A protein surface that sets charged side chains beside exposed hydrocarbon poses a double problem. A binder must cover the nonpolar groups to release the water around them, yet any charge it buries along the way needs a new partner. The site considered here, on a YafQ family toxin of a type II toxin-antitoxin system from Actinomycetota, is such a surface: a helical face rich in glutamate lies next to nonpolar residues of the N-terminal segment and a strand.

The target sequence is: MLLPEYTPAFARDIKKLQKKRVNLEHLKSVTELILENSPDSMEELRRRHRMHTLKGNWAGAKECHVANAGDWLLIWRTSKTHAYFLRTGTHDDLF

The binder is a nanobody, and its starting sequence is: DVQLVESGGGLVQPGGSLRLSCAASESKFFLRYMAWYRQGPGEQRELVAVITYDGKPNYADSVKGRFTISRDNAKNMVYLLMSNLRPEDTAVYYCNRHYWGPWGQGTQVTVSS

A model of the two together, with the target as the first chain:
């Protein structure tokens, strides 16, 4: 299991979602799967959240879809000990 | 949503021990991940320890070897056993799922000679 780190950019993205009164339960659940970092949690991220590895400026980072519907992404990196949550929001917000 | 209430704080001498408790409401909500955070005077809130549903813990380096997180899923309780306490462990301690809240009132731990 990984320890979380939250970047200032991620904190700003969260505040934006809170101001819009977005229900954060899906985001909470997905971050918990990332922190668990077990074979079962990784399979759920791949299967239900379309987790994949980014390239270019985001090389080494992972992306997934937070919910089944809508345009809501989560971007993070991992080390052996930590998950670094980088950004969350729409495609237009992040790219 | 699960309501969380912290308790068990107090005044203790350096080298002493305390056990903090986090009571979840009677919600049927399954808590996959639980954490303890703390905030010292003039400091930002920091992660202390985490535990998964199946009882796998992890710790911040500053408390590793001194603190033990545990949970009792039948009672909807999470605990933090703090041993060999130091003045720098003085803080308000909070339990939560995530750093972005909402936060409870927390429980004050003061380590002073």
């Amino acid at each position: 299991m990984l320890l979380p780190e939250y970047t200032p950019a991620f904190a700003r993205d969260i505040k934006k979602l809170q101001k819009k009164r977005v229900n954060l339960e899906h985001l909470k659940s997905v971050t918990e799967l990332i922190l668990e970092n077990s074979p079962d949690s990784m399979e759920e991220l791949r299967r239900r959240h379309r987790m994949h590895t980014l390239k270019g400026n985001w090389a080494g980072a992972k992306e997934c879809h937070v919910a089944n519907a809508g345009d809501w992404l989560l971007i993070w990196r991992t080390s052996k000990t930590h998950a670094y949550f980088l950004r969350t929001g729409t495609h237009d917000d992040l790219f | 949503d699960v309501q969380l209430v912290e308790s068990g704080g107090g005044l203790v001498q350096p080298g002493g021990s305390l056990r903090l408790s986090c009571a979840a409401s009677e919600s049927k909500f399954f808590l996959r991940y639980m954490a303890w955070y703390r905030q010292g005077p003039g400091e930002q809130r920091e992660l202390v320890a985490v535990i998964t549903y199946d009882g796998k813990p992890n710790y911040a380096d500053s408390v590793k070897g001194r603190f033990t997180i545990s949970r009792d899923n039948a009672k909807n309780m999470v605990y933090l056993l703090m041993s060999n306490l130091r003045p720098e462990d003085t803080a308000v301690y909070y339990c939560n799922r995530h750093y972005w809240g909402p936060w409870g009132q927390g429980t004050q731990v003061t380590v002073s000679s």

Residues are numbered sequentially along each chain, not by an antibody numbering scheme. All structures and binding outcomes described here are computed predictions, and none has been measured in an experiment.

In the starting model, the binder's three loops, CDR1, CDR2 and CDR3, all meet the target. CDR1 and CDR3 lie against the helical face, while CDR2 and the framework residue Leu47 cover the target's N-terminal segment. Each variant is made from the best design so far and compared with it.

The first variant changes Arg97 to Lys in CDR3, and it is predicted to bind more weakly. Arg97 forms salt bridges with the target's Glu25 and Glu32 and lies along the target's Lys28. Lysine keeps the positive charge, but its compact ammonium group is less able than a broad, flat guanidinium to span separate carboxylates. That is a plausible explanation, although the variant cannot be placed reliably on the target and its contacts are unknown.

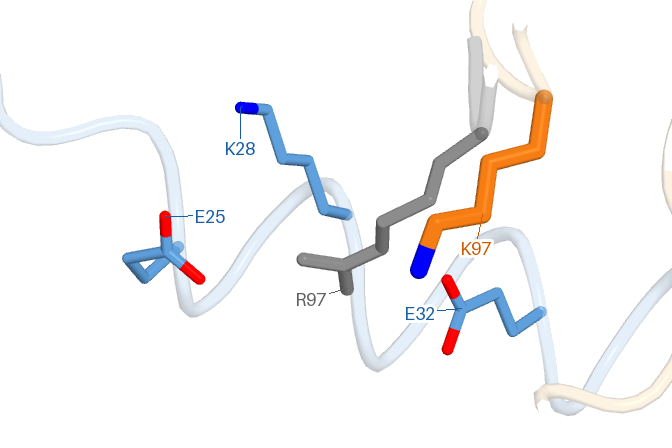
Arg97 to Lys near the target's Glu25, Lys28 and Glu32, with the old side chain in gray, the new one in orange and target residues in blue. These views use one predicted model apiece and draw its polar contacts as dashes; only those that persist from model to model count as bonds in the text.

The next variant combines Arg32 to Gln and Tyr33 to Trp in CDR1 with Tyr99 to Leu in CDR3. Predicted affinity falls. In the starting design, Arg32 pairs with the target's Glu36, Tyr33 rests against the target's Met1, Glu32 and Leu35, and Tyr99 meets the target's Tyr6. The mutations remove a charge, enlarge one ring and eliminate another. Any of these could be costly, and the modelled complex is too uncertain to distinguish among them.

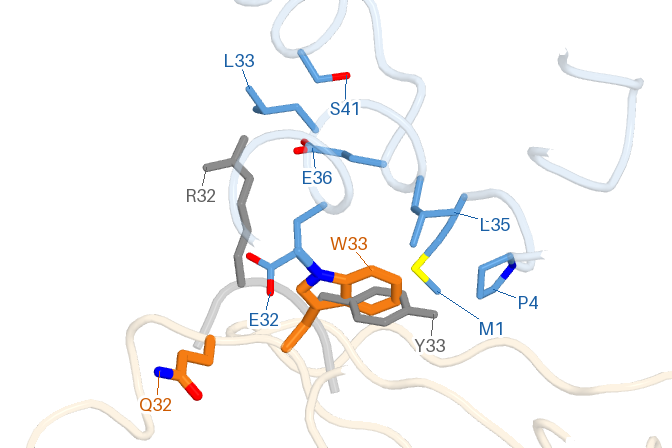
Tyr33 to Trp and Arg32 to Gln, with target residues including Met1, Glu32, Leu35 and Glu36.

Arg32 to Ile, Asn58 to Val in CDR2 and Arg97 to Leu are together strongly disfavored by the calculation, and no dependable binding mode emerges. Asn58 normally hydrogen-bonds to the backbone of the target's Met1 and touches the target's Leu3. Aliphatic side chains can supply neither that hydrogen bond nor the arginines' salt bridges, so the variant probably leaves polar target groups without partners.

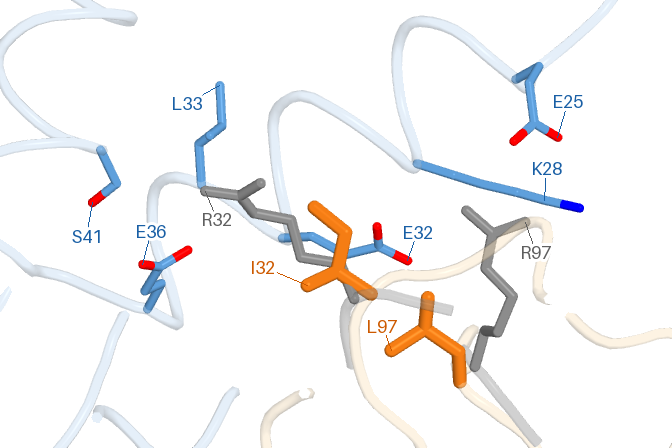
Arg32 to Ile and Arg97 to Leu, laid onto the earlier design's pose near target residues including Glu25, Glu32 and Glu36.

Changing Tyr59 to Lys in CDR2 is predicted to be neutral. Both side chains only graze the target's Leu3, and a position so peripheral can apparently exchange a ring for a charge with little consequence. The design stays as it was.

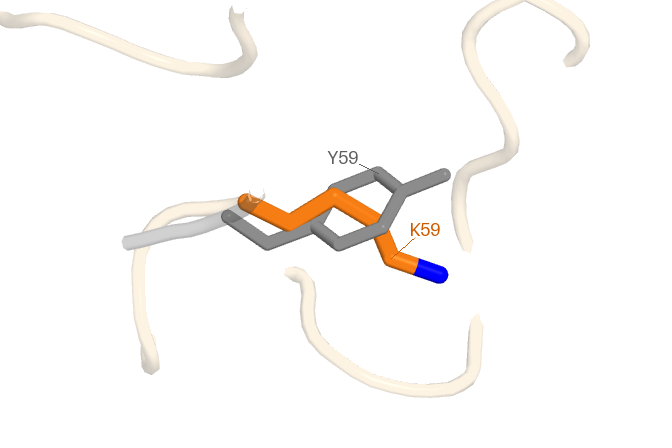
Tyr59 to Lys, with no target residue close enough to be drawn.

A variant carrying Tyr33 to Val, Pro57 to Ala in CDR2 and Tyr99 to Phe is predicted to bind much more tightly. Val33 reaches the same target residues as the tyrosine did, Met1, Glu32 and Leu35, with far less bulk. Phe99 still meets the target's Tyr6, and position 57 makes no lasting contact before or after. Elsewhere, the binder's Phe29 comes to rest against the target's Glu25. A smaller residue at 33 may let the surfaces settle together, and losing hydroxyl groups may lower the cost of shedding water, but no mutation can be credited individually. All three are carried forward in the new best design so far.

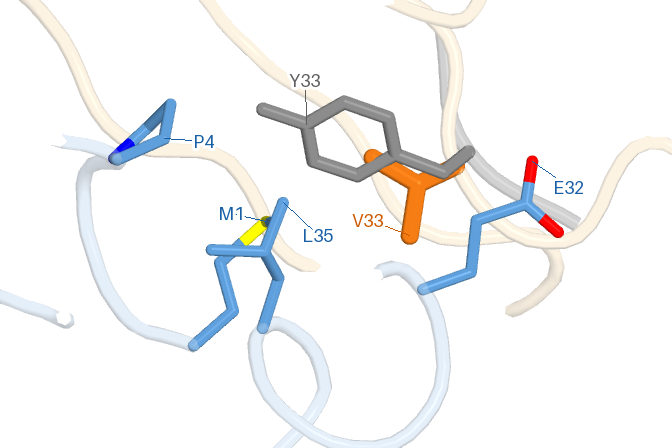
Tyr33 to Val beside the target's Met1, Pro4, Glu32 and Leu35.

Ile51 to Tyr, in CDR2, is predicted to be deleterious. Either residue makes only marginal contact with the target's Met1, so the differences lie elsewhere. The binder's Val50 gains contact with the target's Leu3, but Val33 loses the target's Met1 and Phe29 loses the target's Glu25. The larger ring seems to shift its neighbors without adding useful surface of its own.

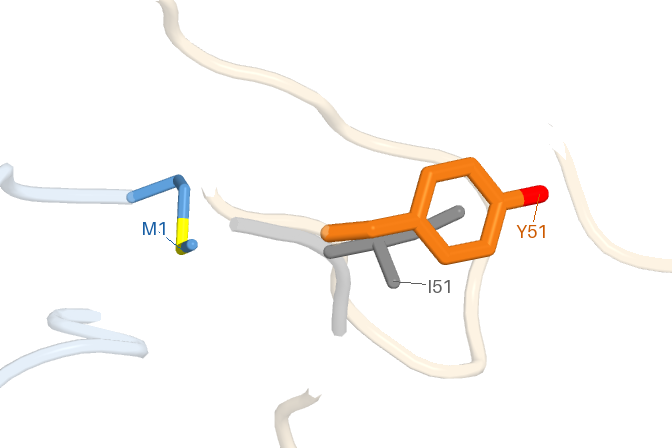
Ile51 to Tyr near the target's Met1.

When Arg32 is changed to Lys, predicted affinity falls. In the best design so far, this arginine lies across the target's Glu32, Leu33 and Glu36 and forms salt bridges with the target's Glu36 and Glu44. Lysine retains only the contact with Glu32, and the binder's Val33 also parts from the target's Met1. Positive charge alone is evidently insufficient, which suggests that the reach and shape of arginine matter too.

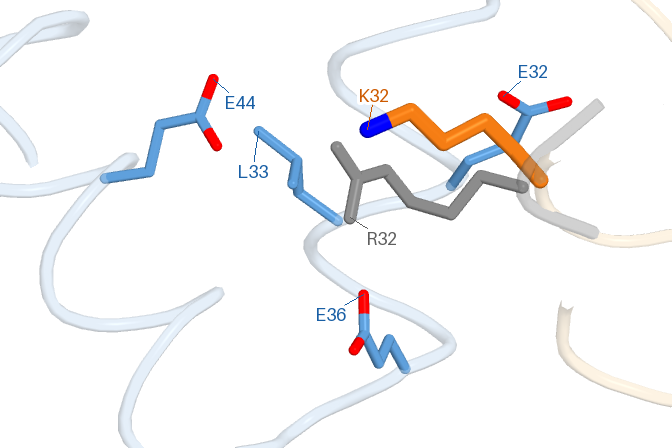
Arg32 to Lys, with the target's Glu32, Leu33, Glu36 and Glu44.

Three mutations in CDR2, Val50 to Trp, Ile51 to Tyr and Asn58 to Met, give a variant that is predicted to bind much more weakly and has no well-defined position on the target. Val50 sits against the target's Met1, where an indole may not fit, and methionine cannot replace the hydrogen bond from Asn58 to that residue's backbone. Tyr51 is already disfavored on its own, so the greater loss suggests a further cost from one or both of the others.

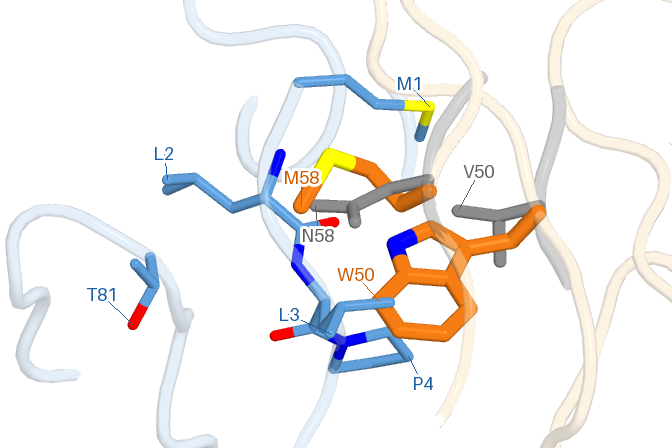
Val50 to Trp and Asn58 to Met, laid onto the earlier design's pose near target residues including Met1, Leu3 and Pro4.

Arg32 to Tyr is strongly disfavored by the calculation. Tyrosine offers a flat surface and a hydrogen-bond donor, but no charge to pair with the target's Glu36 and Glu44. The complex is not modelled with confidence, so attributing the loss to those salt bridges remains an inference.

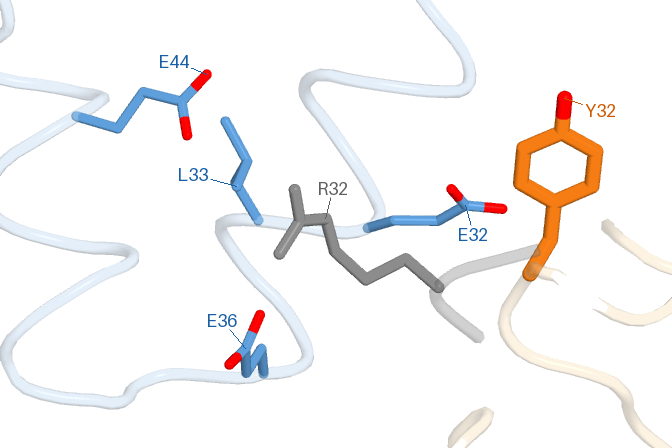
Arg32 to Tyr, with the target's Glu32, Leu33, Glu36 and Glu44.

With Phe29 changed to Ile in CDR1, predicted affinity rises. Isoleucine lies against the target's Glu25, as phenylalanine did. The binder's Arg97 now also touches the target's Lys28, although this brings like charges close together. The compact, branched residue may seat the loop better, but the contacts do not fully explain the gain. This variant becomes the best design so far.

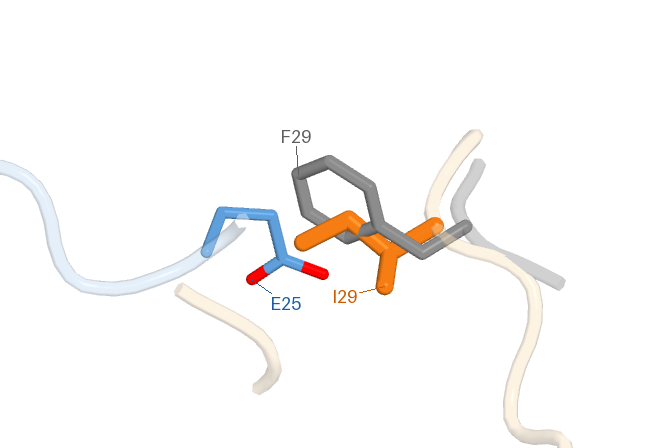
Phe29 to Ile beside the target's Glu25.

The mutation of Ile29 to Leu is predicted to be strongly deleterious. Leucine makes no persistent contact with the target, and the interaction with the target's Glu25 is gone. Because the two residues are isomers, hydrophobicity hardly accounts for the difference. Shape is the likelier cause, since isoleucine branches next to the backbone and leucine one carbon farther out.

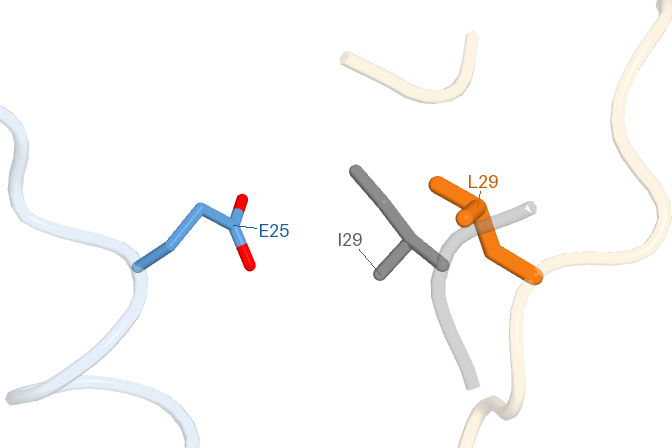
Ile29 to Leu near the target's Glu25.

Another variant changes the binder's Lys28 to Ser and Arg32 to His in CDR1, along with Lys56 to Ser in CDR2. It is predicted to bind much more weakly. His32 touches and hydrogen-bonds to the target's Glu32, but gives up the target's Leu33 and the salt bridge to Glu36, which is the one Arg32 holds in the best design so far. The binder's Ile29 also leaves the target's Glu25. Position 28 has no lasting contact with either side chain, and position 56 only brushes the target's Met1.

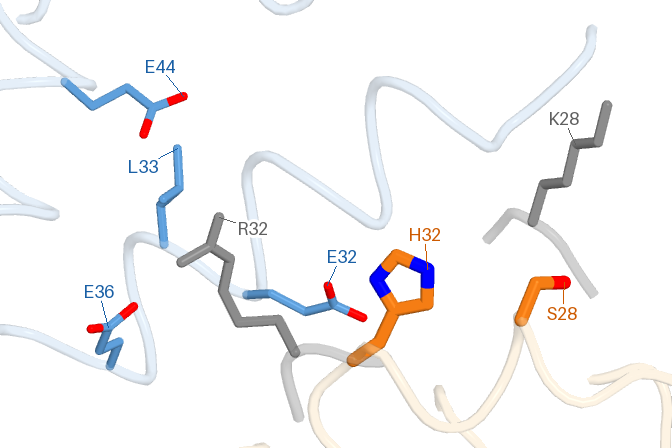
Arg32 to His and the binder's Lys28 to Ser, with the target's Glu32, Leu33, Glu36 and Glu44.

Predicted affinity falls steeply when Phe30 to Asn in CDR1 is combined with Arg32 to Trp and Tyr59 to Leu. Tryptophan covers the same target residues as arginine, Glu32, Leu33 and Glu36, but forms no salt bridge. Positions 30 and 59 lose their faint contacts with the target's Glu32 and Leu3, respectively, and Ile29 loses the target's Glu25. Covering an acidic patch without compensating its charge is probably unfavorable, though the other mutations may contribute.

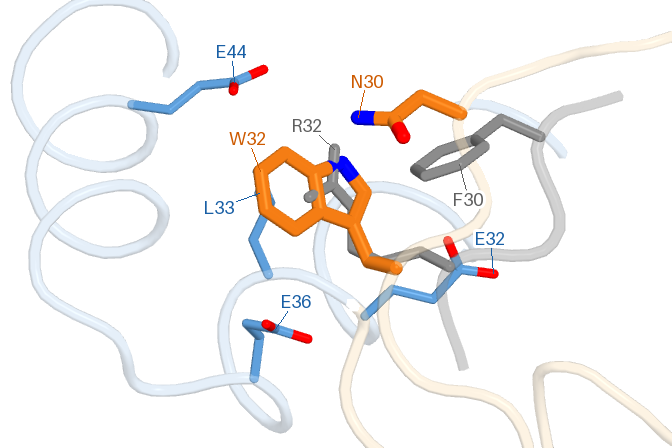
Arg32 to Trp and Phe30 to Asn, with the target's Glu32, Leu33, Glu36 and Glu44.

Arg32 to His on its own is predicted to bind more weakly. The shorter, mostly uncharged histidine again bonds to the target's Glu32 and misses Glu36, while Ile29 and Val33 lose the target's Glu25 and Met1, respectively. The penalty is smaller than when the two serines accompany it. Those mutations thus appear to carry a cost despite their scant contact, perhaps because they remove positive charge from a binder facing an acidic surface.

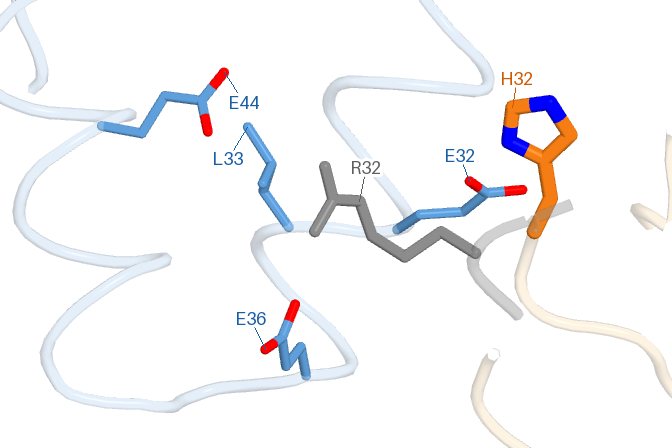
Arg32 to His alone, with the target's Glu32, Leu33, Glu36 and Glu44.

His98 to Val, in CDR3, is strongly favored by the calculation. The histidine, which in the starting design hydrogen-bonds to the target's Lys28, Thr31 and Glu32, by this stage merely rests against Lys28. Valine instead contacts the target's Pro4 and Leu35, both nonpolar. The binder's Arg32 and Val33 gain backbone hydrogen bonds with the target's Glu32, and Val50 reaches the target's Pro4. Ile29 loses the target's Glu25 and Trp100 loses the target's Tyr6, but the exchange appears worthwhile: a small hydrophobic residue seems to let the interface close more snugly. Val98 is kept in the best design so far.

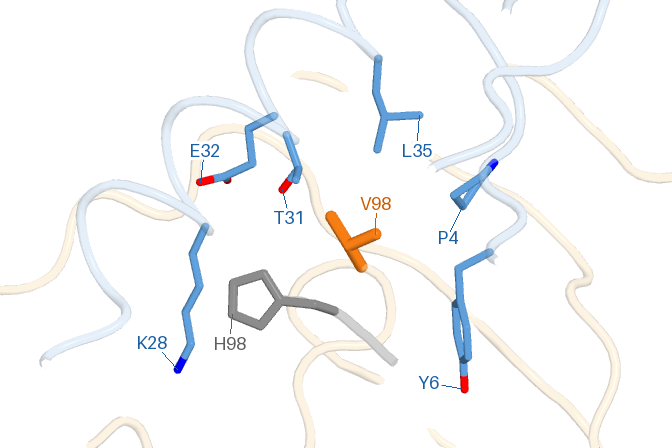
His98 to Val among the target's Pro4, Tyr6, Lys28, Thr31, Glu32 and Leu35.

Leu31 to His in CDR1, Val33 to His and Asn58 to Ser are jointly predicted to be strongly deleterious, and the variant finds no convincing placement. Leu31 only skims the target's Glu32. Histidine at 33, however, puts a larger polar ring where valine meets the target's Met1 and Leu35, and serine at 58 may be too short to bond to the backbone of Met1. The individual costs cannot be separated.

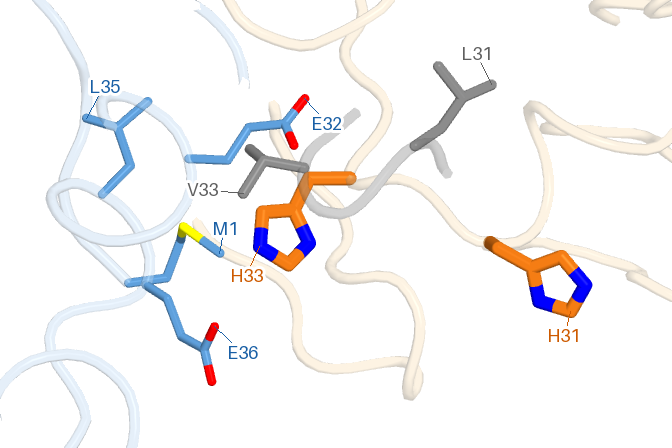
Val33 to His and Leu31 to His, with the target's Met1, Glu32, Leu35 and Glu36.

Reversing a charge by changing Arg97 to Glu lowers predicted affinity. Glu97 forms a salt bridge with the target's Lys28, but those with the target's Glu25 and Glu32 disappear. The binder's Arg32 shifts toward the target's Glu25, Lys28 and Ser29, pairing with Glu25 and abandoning its contacts with Glu32 and Leu33. The new ion pairs apparently do not repay the disruption of the old arrangement.

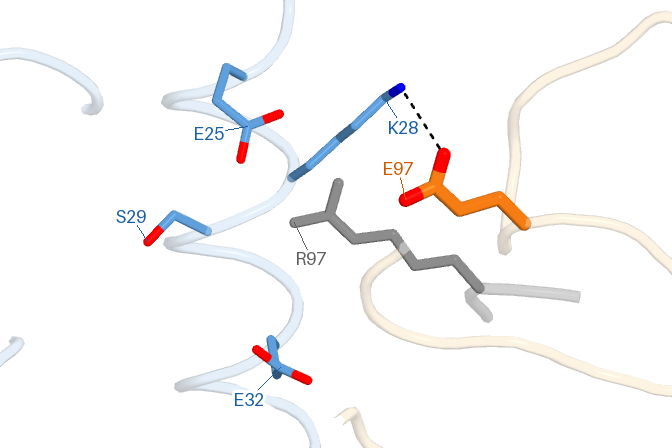
Arg97 to Glu, with the target's Glu25, Lys28, Ser29 and Glu32.

Leu31 to Phe leaves predicted affinity about the same. Both residues have only slight contact with the target's Glu32. Val33 loses the target's Leu35, while the binder's Asp54 moves away from the like charge of the target's Glu36, and these effects may offset each other. The mutation is not carried forward.

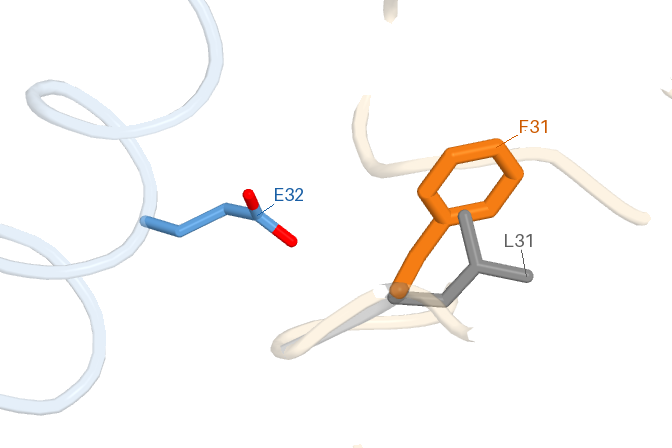
Leu31 to Phe near the target's Glu32.

The best design overall carries Phe29 to Ile, Tyr33 to Val, Pro57 to Ala, His98 to Val and Tyr99 to Phe. It is predicted to bind much more tightly than the starting nanobody, and its interface is modelled with confidence.

Its sequence is: DVQLVESGGGLVQPGGSLRLSCAASESKIFLRVMAWYRQGPGEQRELVAVITYDGKANYADSVKGRFTISRDNAKNMVYLLMSNLRPEDTAVYYCNRVFWGPWGQGTQVTVSS

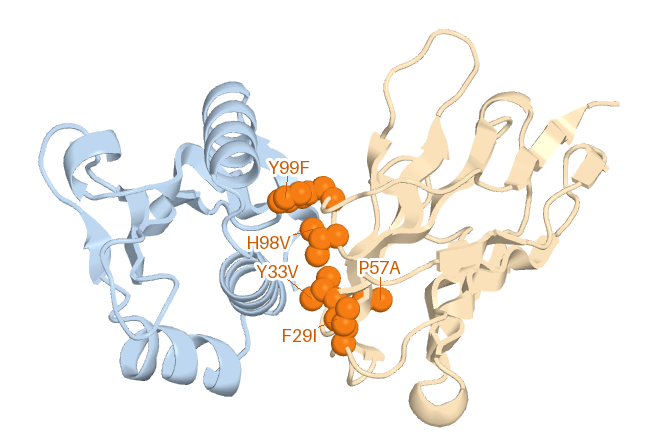
The whole final complex, with the target in pale blue, the binder in pale orange and the side chains that differ from the start as orange spheres.

Against this target, the predictions favor arginines facing the acidic helix and closely fitted hydrophobic residues beside it. The binder's Arg32 pairs with the target's Glu36, and Arg97 with the target's Glu25 and Glu32. Every variant that replaces either is disfavored, even when lysine preserves the charge.

Small branched side chains suit the nonpolar patch around the target's Met1, Pro4 and Leu35, which the binder's Val33, Val50 and Val98 cover. Of these, only Val98 has its predicted benefit shown in isolation. Aromatic residues fill the adjoining surface: Phe99 meets the target's Pro4, Tyr6, Phe10 and Phe85, while Trp100, which is never varied, lies against the target's Phe10, Ile14, Leu27 and Lys28 and hydrogen-bonds to its Thr31. The binder's Asn58 provides a polar anchor to the backbone of the target's Met1, and position 29 favors isoleucine over phenylalanine or leucine, although its direct contact does not persist.

The predictions argue against a bulky ring at position 51 and, on the weaker evidence of combined mutations, against enlarging Val33 or Val50, replacing Asn58 or stripping nearby lysines. The peripheral positions 31 and 59 tolerate the single mutations tried, but show no predicted gain from them.